Changing the interface of an antibody Fv against a DUF2188 protein

The target was a DUF2188 domain-containing protein from an unclassified Methylobacterium.

Target sequence: MATLLAFPATPSGAATTYQAYRFAANGSVRSTVPVDALDDDAAERHATTLLDGHRIELWARGRFIAHVKP

Starting Fv, with heavy and light chains each numbered sequentially: VH: EVQLLESGGGLVQPGGSLRLSCAVSGISISKHKMNWVRQAPGKGLEWIGIIFVFGGTNYATWAKGRFTISRDNSKNTVYLQMNSLRAEDTAVYYCARDNPEGFDGFALGLWGQGTLVTVSS VL: DIQMTQSPSSVSASVGDRVTITCQSSPSINSRYLSWYQQKPGKAPKLLIYEASTLASGVPSRFSGSGSGTDFTLTISSLQPEDFATYYCGGRDEDTMISTFGGGTKVEIK

The predicted pose of the binder on its target:
Amino acid sequence: MATLLAFPATPSGAATTYQAYRFAANGSVRSTVPVDALDDDAAERHATTLLDGHRIELWARGRFIAHVKP
Amino acid sequence: EVQLLESGGGLVQPGGSLRLSCAVSGISISKHKMNWVRQAPGKGLEWIGIIFVFGGTNYATWAKGRFTISRDNSKNTVYLQMNSLRAEDTAVYYCARDNPEGFDGFALGLWGQGTLVTVSS
Amino acid sequence: DIQMTQSPSSVSASVGDRVTITCQSSPSINSRYLSWYQQKPGKAPKLLIYEASTLASGVPSRFSGSGSGTDFTLTISSLQPEDFATYYCGGRDEDTMISTFGGGTKVEIK
């Protein structure tokens, strides 16, 4: 009998918490949304789903990742 | 050697305008948020605002409408435009880099020397 | 904007004394957004502590920070002559990134 595995195997890399800063039309910070993702590309794709007609800056723990535009 | 160097301070009359510059050398600001902070003579620190990499901003409530932060990443420089100046705006103005890489809280570890703005008739 | 209420406004102490400075935020803030600064006359502020309790590089171990939520403390365990300065707490609203400094505490050596 195989030992019970608690979780499936993790894809490459551990998940990281990103911060998506969502801006209002006037350029002010409207809201900040945490995004958990396995890598920068996945985080950027997730941030694209958060667009509501205004820009997003995506950051990972003090590292700038991307300017996500509608 | 990393340096932040504010300039553009001086004497200005009430109601006037002034633009400060923060020229950065030794690091690129193109991937960093930047802050402005002021300190009136003999008084405490007063946070003004923050600018994000692509120009998003936010400001202390008292600064909104009169103060505008901008940046030119190709010149590695941040600006503070001050309008409708009053005597209480007399202060040393500092720029500071937001948070070191790897940290996303609030830690201003890298400051300029400051530039003095005096608002007087 | 977050309010940061710092006390005392000044303290007179002798070399070797334990000095405690407090900062109270309204509303509460996550400790990651709380930092402490030292400023000597004519100089820019110097970061001492970030994340409420993490010492910045090169800061002597006699400095320590503690607290969470609304109440934060900077402690100097054994005051030295070079610690004569003004100390500030700073806090940030994580949703808006609007930041606020406390009013400062001037530490004077008796």
């Amino acid at each position: 009998m195989a030992t019970l595995l608690a979780f499936p195997a993790t894809p490459s890399g551990a998940a990281t918490t990103y911060q998506a800063y969502r801006f209002a039309a006037n350029g002010s910070v409207r809201s900040t949304v945490p995004v958990d993702a396995l890598d920068d590309d996945a985080a950027e794709r997730h941030a694209t789903t958060l667009l509501d007609g205004h820009r997003i800056e995506l950051w990972a723990r003090g590292r700038f990742i991307a300017h996500v535009k509608p | 050697e990393v340096q932040l160097l504010e300039s553009g301070g001086g004497l200005v009359q009430p109601g006037g305008s002034l633009r400060l510059s923060c020229a950065v050398s030794g690091i690129s600001i193109s991937k960093h948020k930047m802050n402005w902070v002021r300190q009136a003579p003999g008084k405490g620190l007063e946070w003004i605002g923050i600018i994000f990499v692509f120009g998003g901003t936010n400001y202390a409530t008292w600064a909104k409408g009169r103060f505008t932060i901008s940046r030119d990443n190709s010149k590695n420089t941040v600006y503070l435009q001050m309008n409708s100046l009053r005597a209480e705006d007399t202060a040393v103005y500092y720029c500071a880099r937001d948070n070191p890489e790897g940290f996303d809280g609030f830690a201003l570890g890298l400051w300029g020397q400051g530039t003095l703005v005096t608002v007087s008739s | 904007d977050i309010q940061m209420t710092q006390s005392p406004s000044s303290v007179s102490a002798s070399v070797g004394d334990r000095v405690t400075i407090t900062c109270q935020s309204s509303p509460s803030i996550n400790s990651r957004y709380l930092s402490w600064y030292q400023q000597k006359p004519g100089k820019a502020p110097k970061l001492l502590i970030y994340e409420a309790s993490t010492l910045a590089s090169g800061v002597p171990s006699r400095f320590s920070g503690s607290g969470s939520g609304t109440d934060f403390t900077l402690t100097i365990s054994s005051l030295q002559p070079e610690d004569f300065a003004t100390y500030y707490c700073g806090g940030r609203d994580e949703d808006t990134m609007i930041s606020t400094f406390g009013g400062g505490t001037k530490v004077e050596i008796k």

All structures and binding changes described here were computed, and none was observed experimentally.

Round 1 made heavy T57H, where the threonine had formed backbone hydrogen bonds with target G27 and V29. Computed binding went up, and this became the baseline. Histidine kept those bonds, packed against target G27 and S28, and hydrogen-bonded to the target N26 backbone, so its longer reach along this loop probably helped.

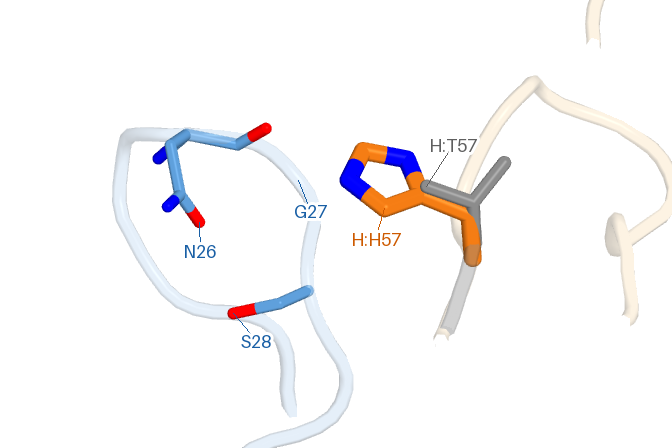
Heavy T57H beside target N26, G27 and S28, with the old side chain gray, the new one orange and the target blue. These views use one predicted model apiece and draw its polar contacts as dashes; some don't hold up in repeat predictions, and the text doesn't count them.

Round 2 tried heavy K31S/G56V. The lysine had brushed target W59 and F64, and the glycine target F23, G27 and R55. The pair was predicted to be strongly deleterious. No reliable bound structure emerged. Valine may have crowded a tight turn, but neither change was tested alone.

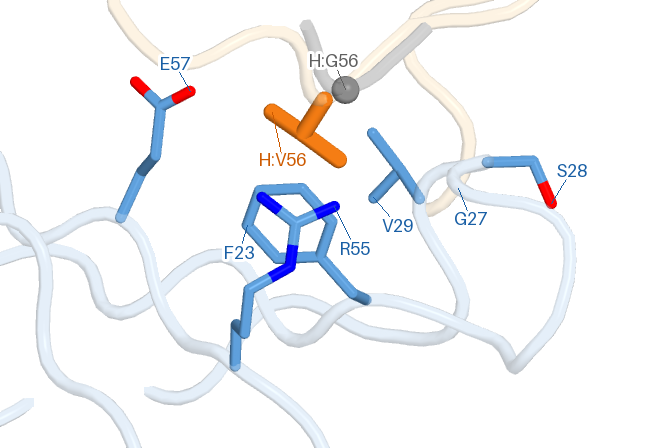
Heavy G56V among target F23, G27, S28, V29, R55 and E57.

Round 3 introduced heavy V53A/F54H. The valine had rested on target W59 and F64, the phenylalanine on target F64 and H67, and both made backbone hydrogen bonds to target E57. Predicted affinity was much lower. The Fv could not be placed with confidence, perhaps because neighboring positions lost hydrophobic surface together.

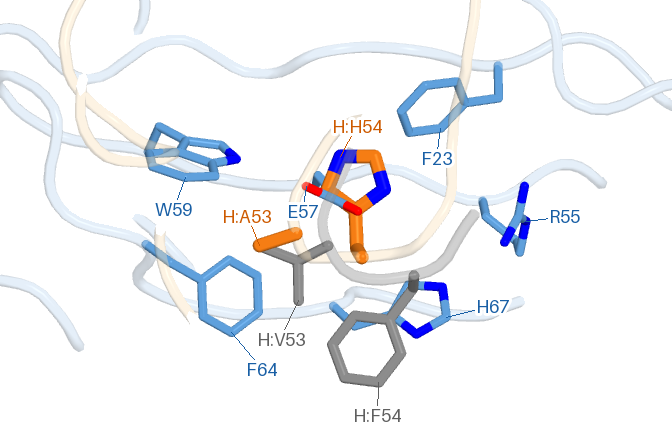
Heavy V53A/F54H overlaid on the earlier pose, near target E57, W59, F64 and H67.

In round 4, heavy H32F/F52Q replaced a histidine that grazed target W59 and a phenylalanine seated against target Y21, F23, V29 and E57. This was computed to be highly unfavorable. The binding mode was uncertain, though polar glutamine would plausibly suit that largely hydrophobic patch poorly.

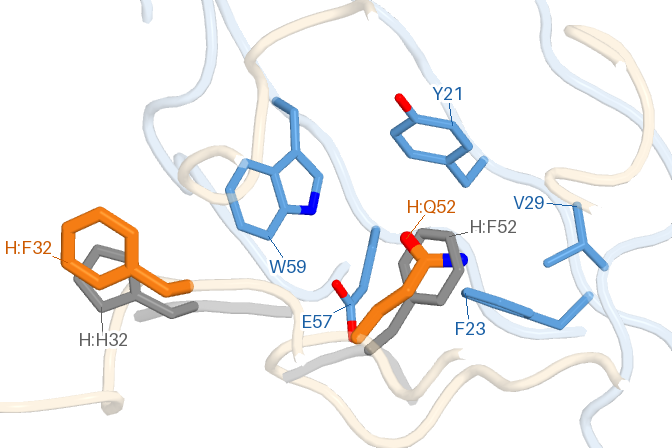
Heavy H32F/F52Q overlaid on the earlier pose, near target Y21, F23, V29 and W59.

Round 5 paired heavy N58S/F106Y. The asparagine had lightly touched target S28 and V29, while the phenylalanine had no persistent contact. The pair was predicted to improve binding and joined the baseline. Serine only grazed target V29, and tyrosine still had no steady partner. Light M97 gained packing on target V29, while heavy D104 stopped packing on target R61. These contacts did not clearly explain the gain.

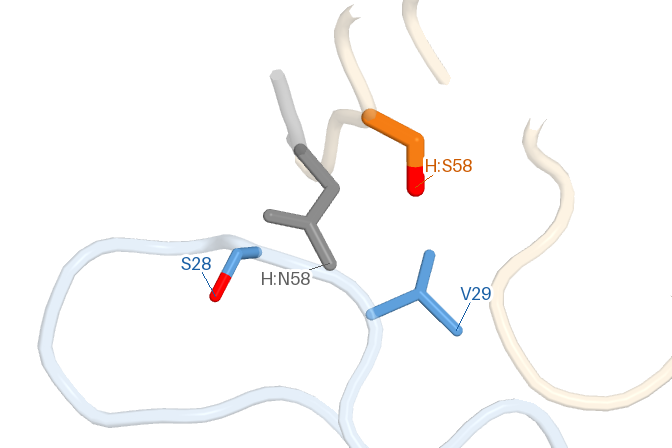
Heavy N58S beside target S28 and V29.

Round 6 made heavy H32V, at the histidine that grazed target W59. It was predicted to be neutral and was not kept. Valine touched that tryptophan just as lightly, with some packing traded elsewhere, suggesting a peripheral position.

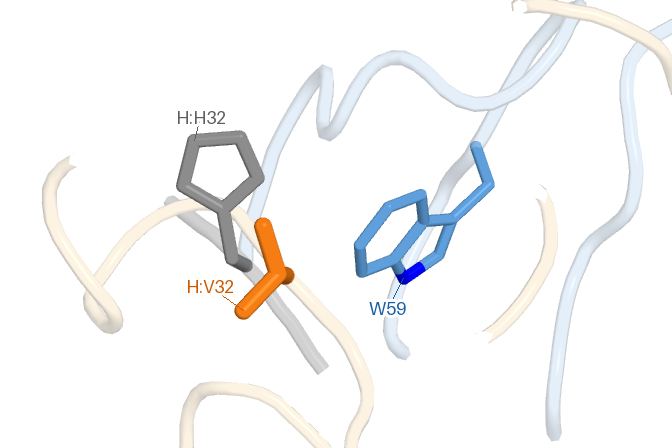
Heavy H32V beside target W59.

Round 7 tested heavy G55F, where glycine had skimmed target G27, R55 and E57. Computed binding went down sharply. The pose shifted, leaving the new ring in faint contact with target L4, and heavy F54 lost its backbone bond to target R55 and its packing on target F64. The loop probably could not absorb the bulk in its original position.

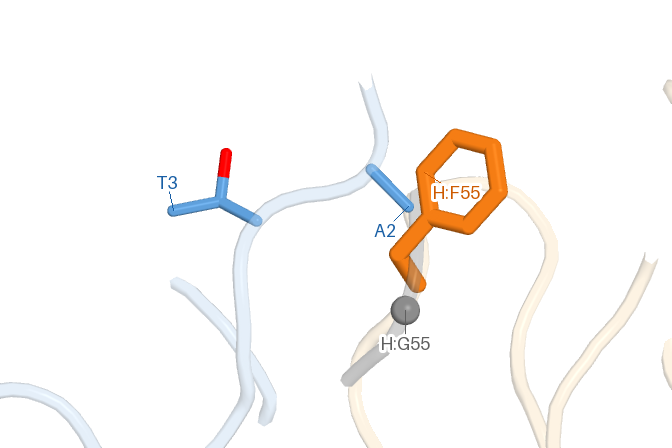
Heavy G55F near target A2 and T3, with the old binder overlaid on the new pose.

Round 8 combined heavy K33M/F54R/H57T/S58N. On the target, the lysine had packed against Y21 and W59, the phenylalanine against F64 and H67, and the histidine against G27 and S28, while the serine grazed V29. The set was predicted to impair binding severely. It gave no dependable structure, and the loss could not be assigned to one change.

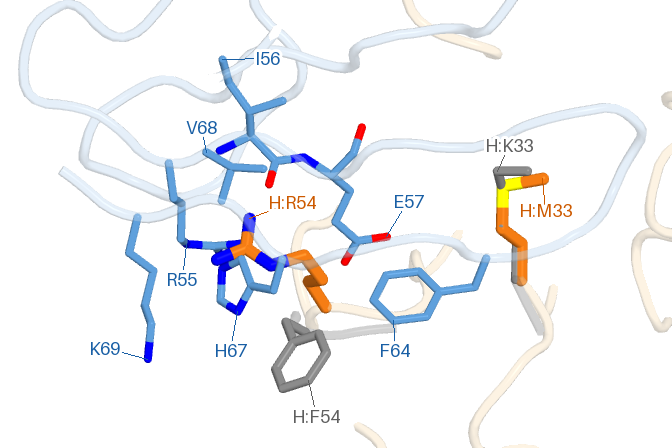
Heavy K33M/F54R overlaid on the earlier pose, near target R55, E57, F64 and H67.

Round 9 combined heavy K33L/V53A/H57T/N99G. On the target, the lysine had met Y21 and W59, the valine E57, W59 and F64, and the histidine N26 through V29, while the asparagine brushed G62. Predicted affinity was higher, and the whole set entered the baseline.

In a shifted pose, leucine packed on target W59, alanine kept the valine's contacts, and threonine retained only the backbone bond to target G27. Glycine had no steady contact. Heavy F52, F54 and D104 gained packing on target W59, E57 and G62 respectively, while heavy F103 lost its backbone bonds to target R61 and G62. Smaller side chains may have let the Fv settle differently, though no single change could be credited.

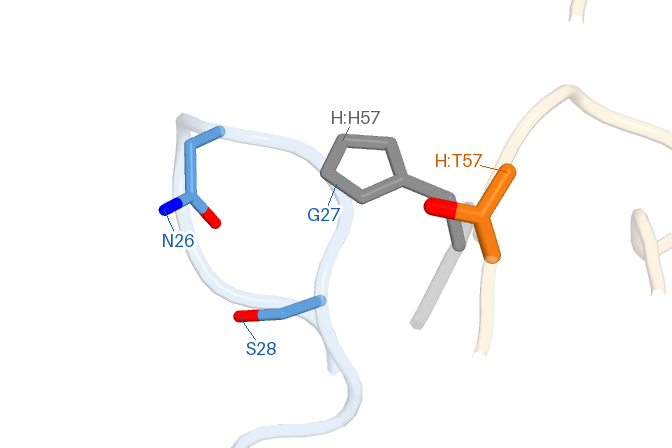
Heavy H57T beside target N26, G27 and S28.

Round 10 tried heavy L33Y/F52R/G55Y/S58M. On the target, the leucine had packed on W59 and the phenylalanine on Y21, F23, V29, E57 and W59, while the glycine skimmed R55 and E57 and the serine V29. The combination was computed to be very unfavorable. No convincing pose remained, possibly because it put charge on a hydrophobic patch and added bulk nearby.

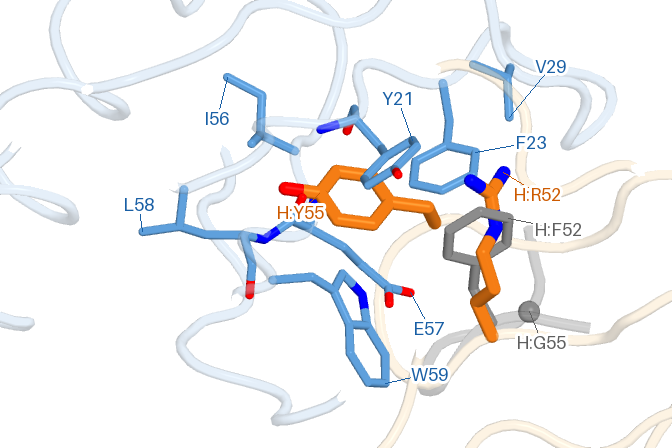
Heavy F52R/G55Y overlaid on the earlier pose, near target Y21, F23, V29 and W59.

Round 11 made heavy S58I, at the serine that grazed target V29. Predicted affinity was far lower. Isoleucine packed on that valine, but heavy F52 no longer did, and heavy D104 and Y106 lost interactions with target G62. The new contact apparently displaced more useful ones.

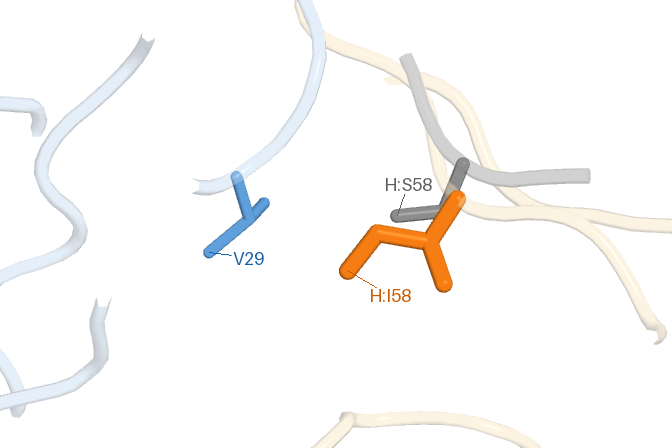
Heavy S58I beside target V29.

Round 12 introduced heavy L33P/A53V. Both old residues had packed on target W59, and the alanine also met target E57 and F64. Computed binding dropped steeply, and the complex could not be modelled confidently. Proline may have distorted the backbone, or valine, present in earlier baselines, may no longer have fitted.

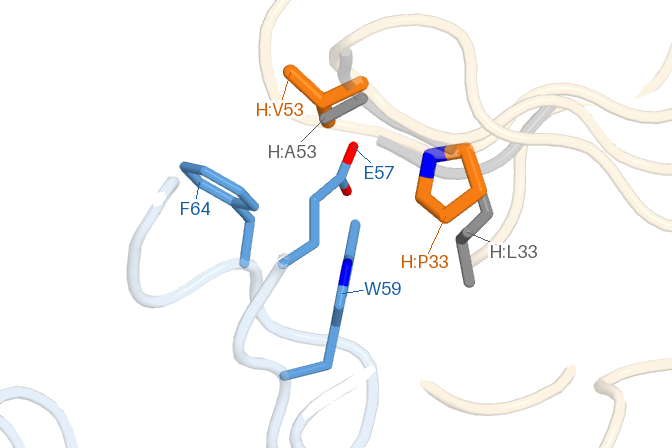
Heavy L33P/A53V overlaid on the earlier pose, near target E57, W59 and F64.

Round 13 tested heavy F54Y/Y106R. The phenylalanine had packed on target E57, F64 and H67, and the tyrosine by now lay against target R61 and G62, hydrogen-bonding to the latter's backbone. The pair was predicted to be strongly deleterious. Heavy Y54 kept the packing but lost the backbone bond to target R55, and heavy F52 and A53 stopped packing on target W59. Heavy R106 sat near target R61, so repulsion between positive charges probably contributed.

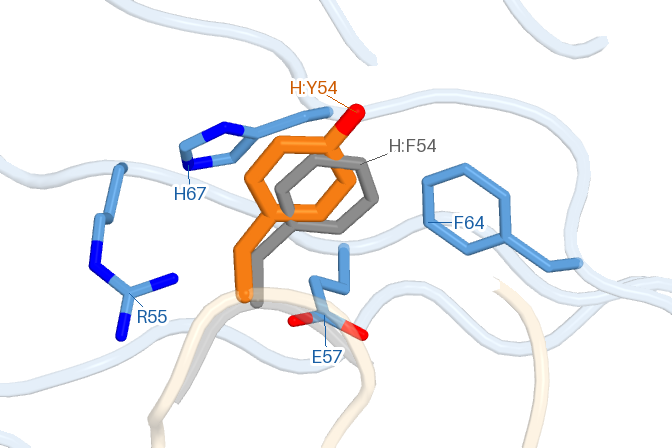
Heavy F54Y near target R55, E57, F64 and H67, with the old binder overlaid on the new pose.

Round 14 made heavy F52L, replacing the ring that contacted target Y21, F23, V29, E57 and W59. This was predicted to impair binding greatly. No reliable pose was found. Since leucine is also hydrophobic, the site likely depended on the size and flat shape of an aromatic ring.

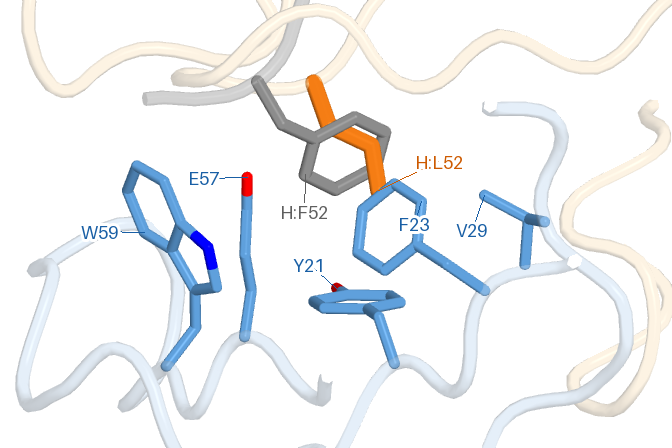
Heavy F52L among target Y21, F23, V29, E57 and W59.

Round 15 tried heavy G55W, where glycine had skimmed target R55 and E57. Computed binding went down. Tryptophan packed on target F23, A25, G27 and R55, but heavy F54 lost its backbone bond to target R55 and its packing on target E57. As with phenylalanine here, bulk seemed to unsettle the neighboring residue.

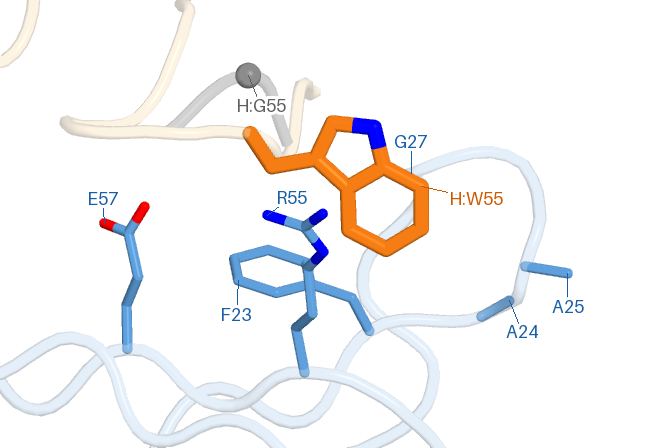
Heavy G55W near target F23, A25, G27 and R55.

Round 16 combined heavy K31A/F54L/S58K with light E51L. On the target, the lysine had packed on F64 and the phenylalanine on E57, F64 and H67, while the serine grazed V29 and the glutamate formed a salt bridge with R61. Predicted affinity was much lower. With no trustworthy structure, lost packing and lost charge pairing were only plausible explanations.

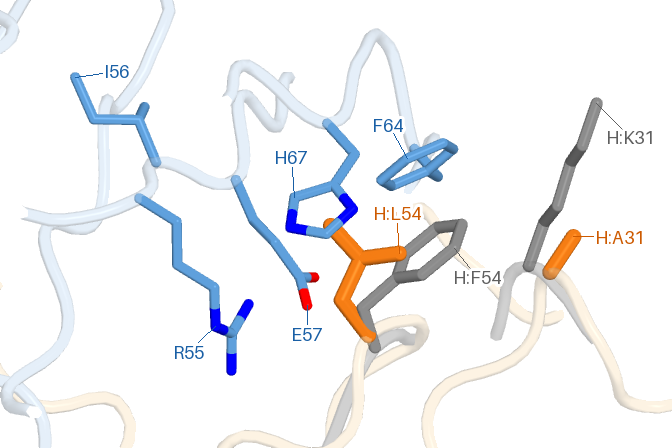
Heavy K31A/F54L overlaid on the earlier pose, near target R55, E57, F64 and H67.

Round 17 made heavy F54E. The phenylalanine had packed on target E57, F64 and H67, with backbone bonds to target R55 and E57. Computed binding was essentially unchanged, and the baseline stayed. Glutamate kept the backbone bond to target E57 and the packing on target E57 and H67, although light E51 lost its salt bridge. The ring therefore seemed dispensable in this setting.

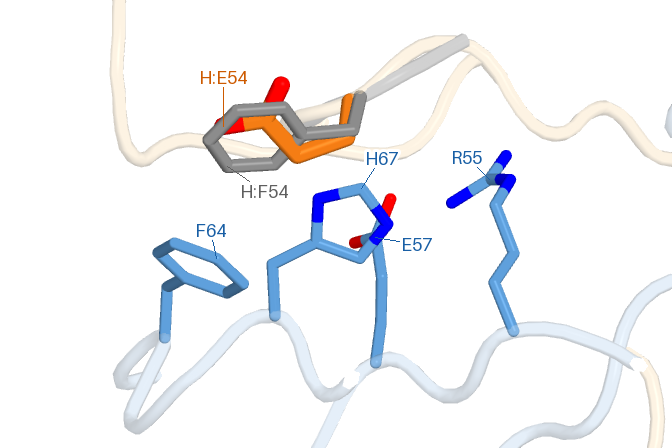
Heavy F54E near target R55, E57, F64 and H67.

The best design came from round 9 and carried heavy K33L/V53A/N58S/N99G/F106Y, with heavy position 57 back at threonine. Its predicted affinity was far higher than the starting Fv's, and its interface was modelled confidently.

Final sequence: VH: EVQLLESGGGLVQPGGSLRLSCAVSGISISKHLMNWVRQAPGKGLEWIGIIFAFGGTSYATWAKGRFTISRDNSKNTVYLQMNSLRAEDTAVYYCARDGPEGFDGYALGLWGQGTLVTVSS VL: DIQMTQSPSSVSASVGDRVTITCQSSPSINSRYLSWYQQKPGKAPKLLIYEASTLASGVPSRFSGSGSGTDFTLTISSLQPEDFATYYCGGRDEDTMISTFGGGTKVEIK

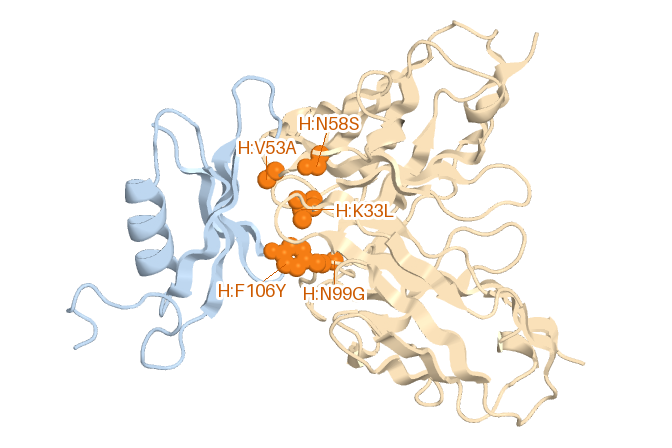
The final complex, with the target pale blue, the binder pale orange and side chains that differ from the start as orange spheres.

Overall, the predictions favored phenylalanine at heavy 52 against target Y21, F23, V29 and W59, supported by modest nonpolar side chains at heavy 33 and 53 that arrived as part of a set. Heavy 53 and 54 supplied backbone bonds to target E57, with either phenylalanine or glutamate accepted at 54. Heavy 57 paired with the target G27 backbone, and histidine there was predicted to be beneficial in the starting design. Around target R61, the favored arrangement had tyrosine at heavy 106 and glutamate at light 51, while light E94, D95 and M97 engaged target Q19, Y21 and T32.

The predictions argued against losing the ring at heavy 52, replacing glycine with bulky rings at heavy 55, exchanging serine for isoleucine at heavy 58 and, less certainly, adding positive charge at heavy 106. They favored preserving the central packing and backbone bonds over gaining new contacts at their expense.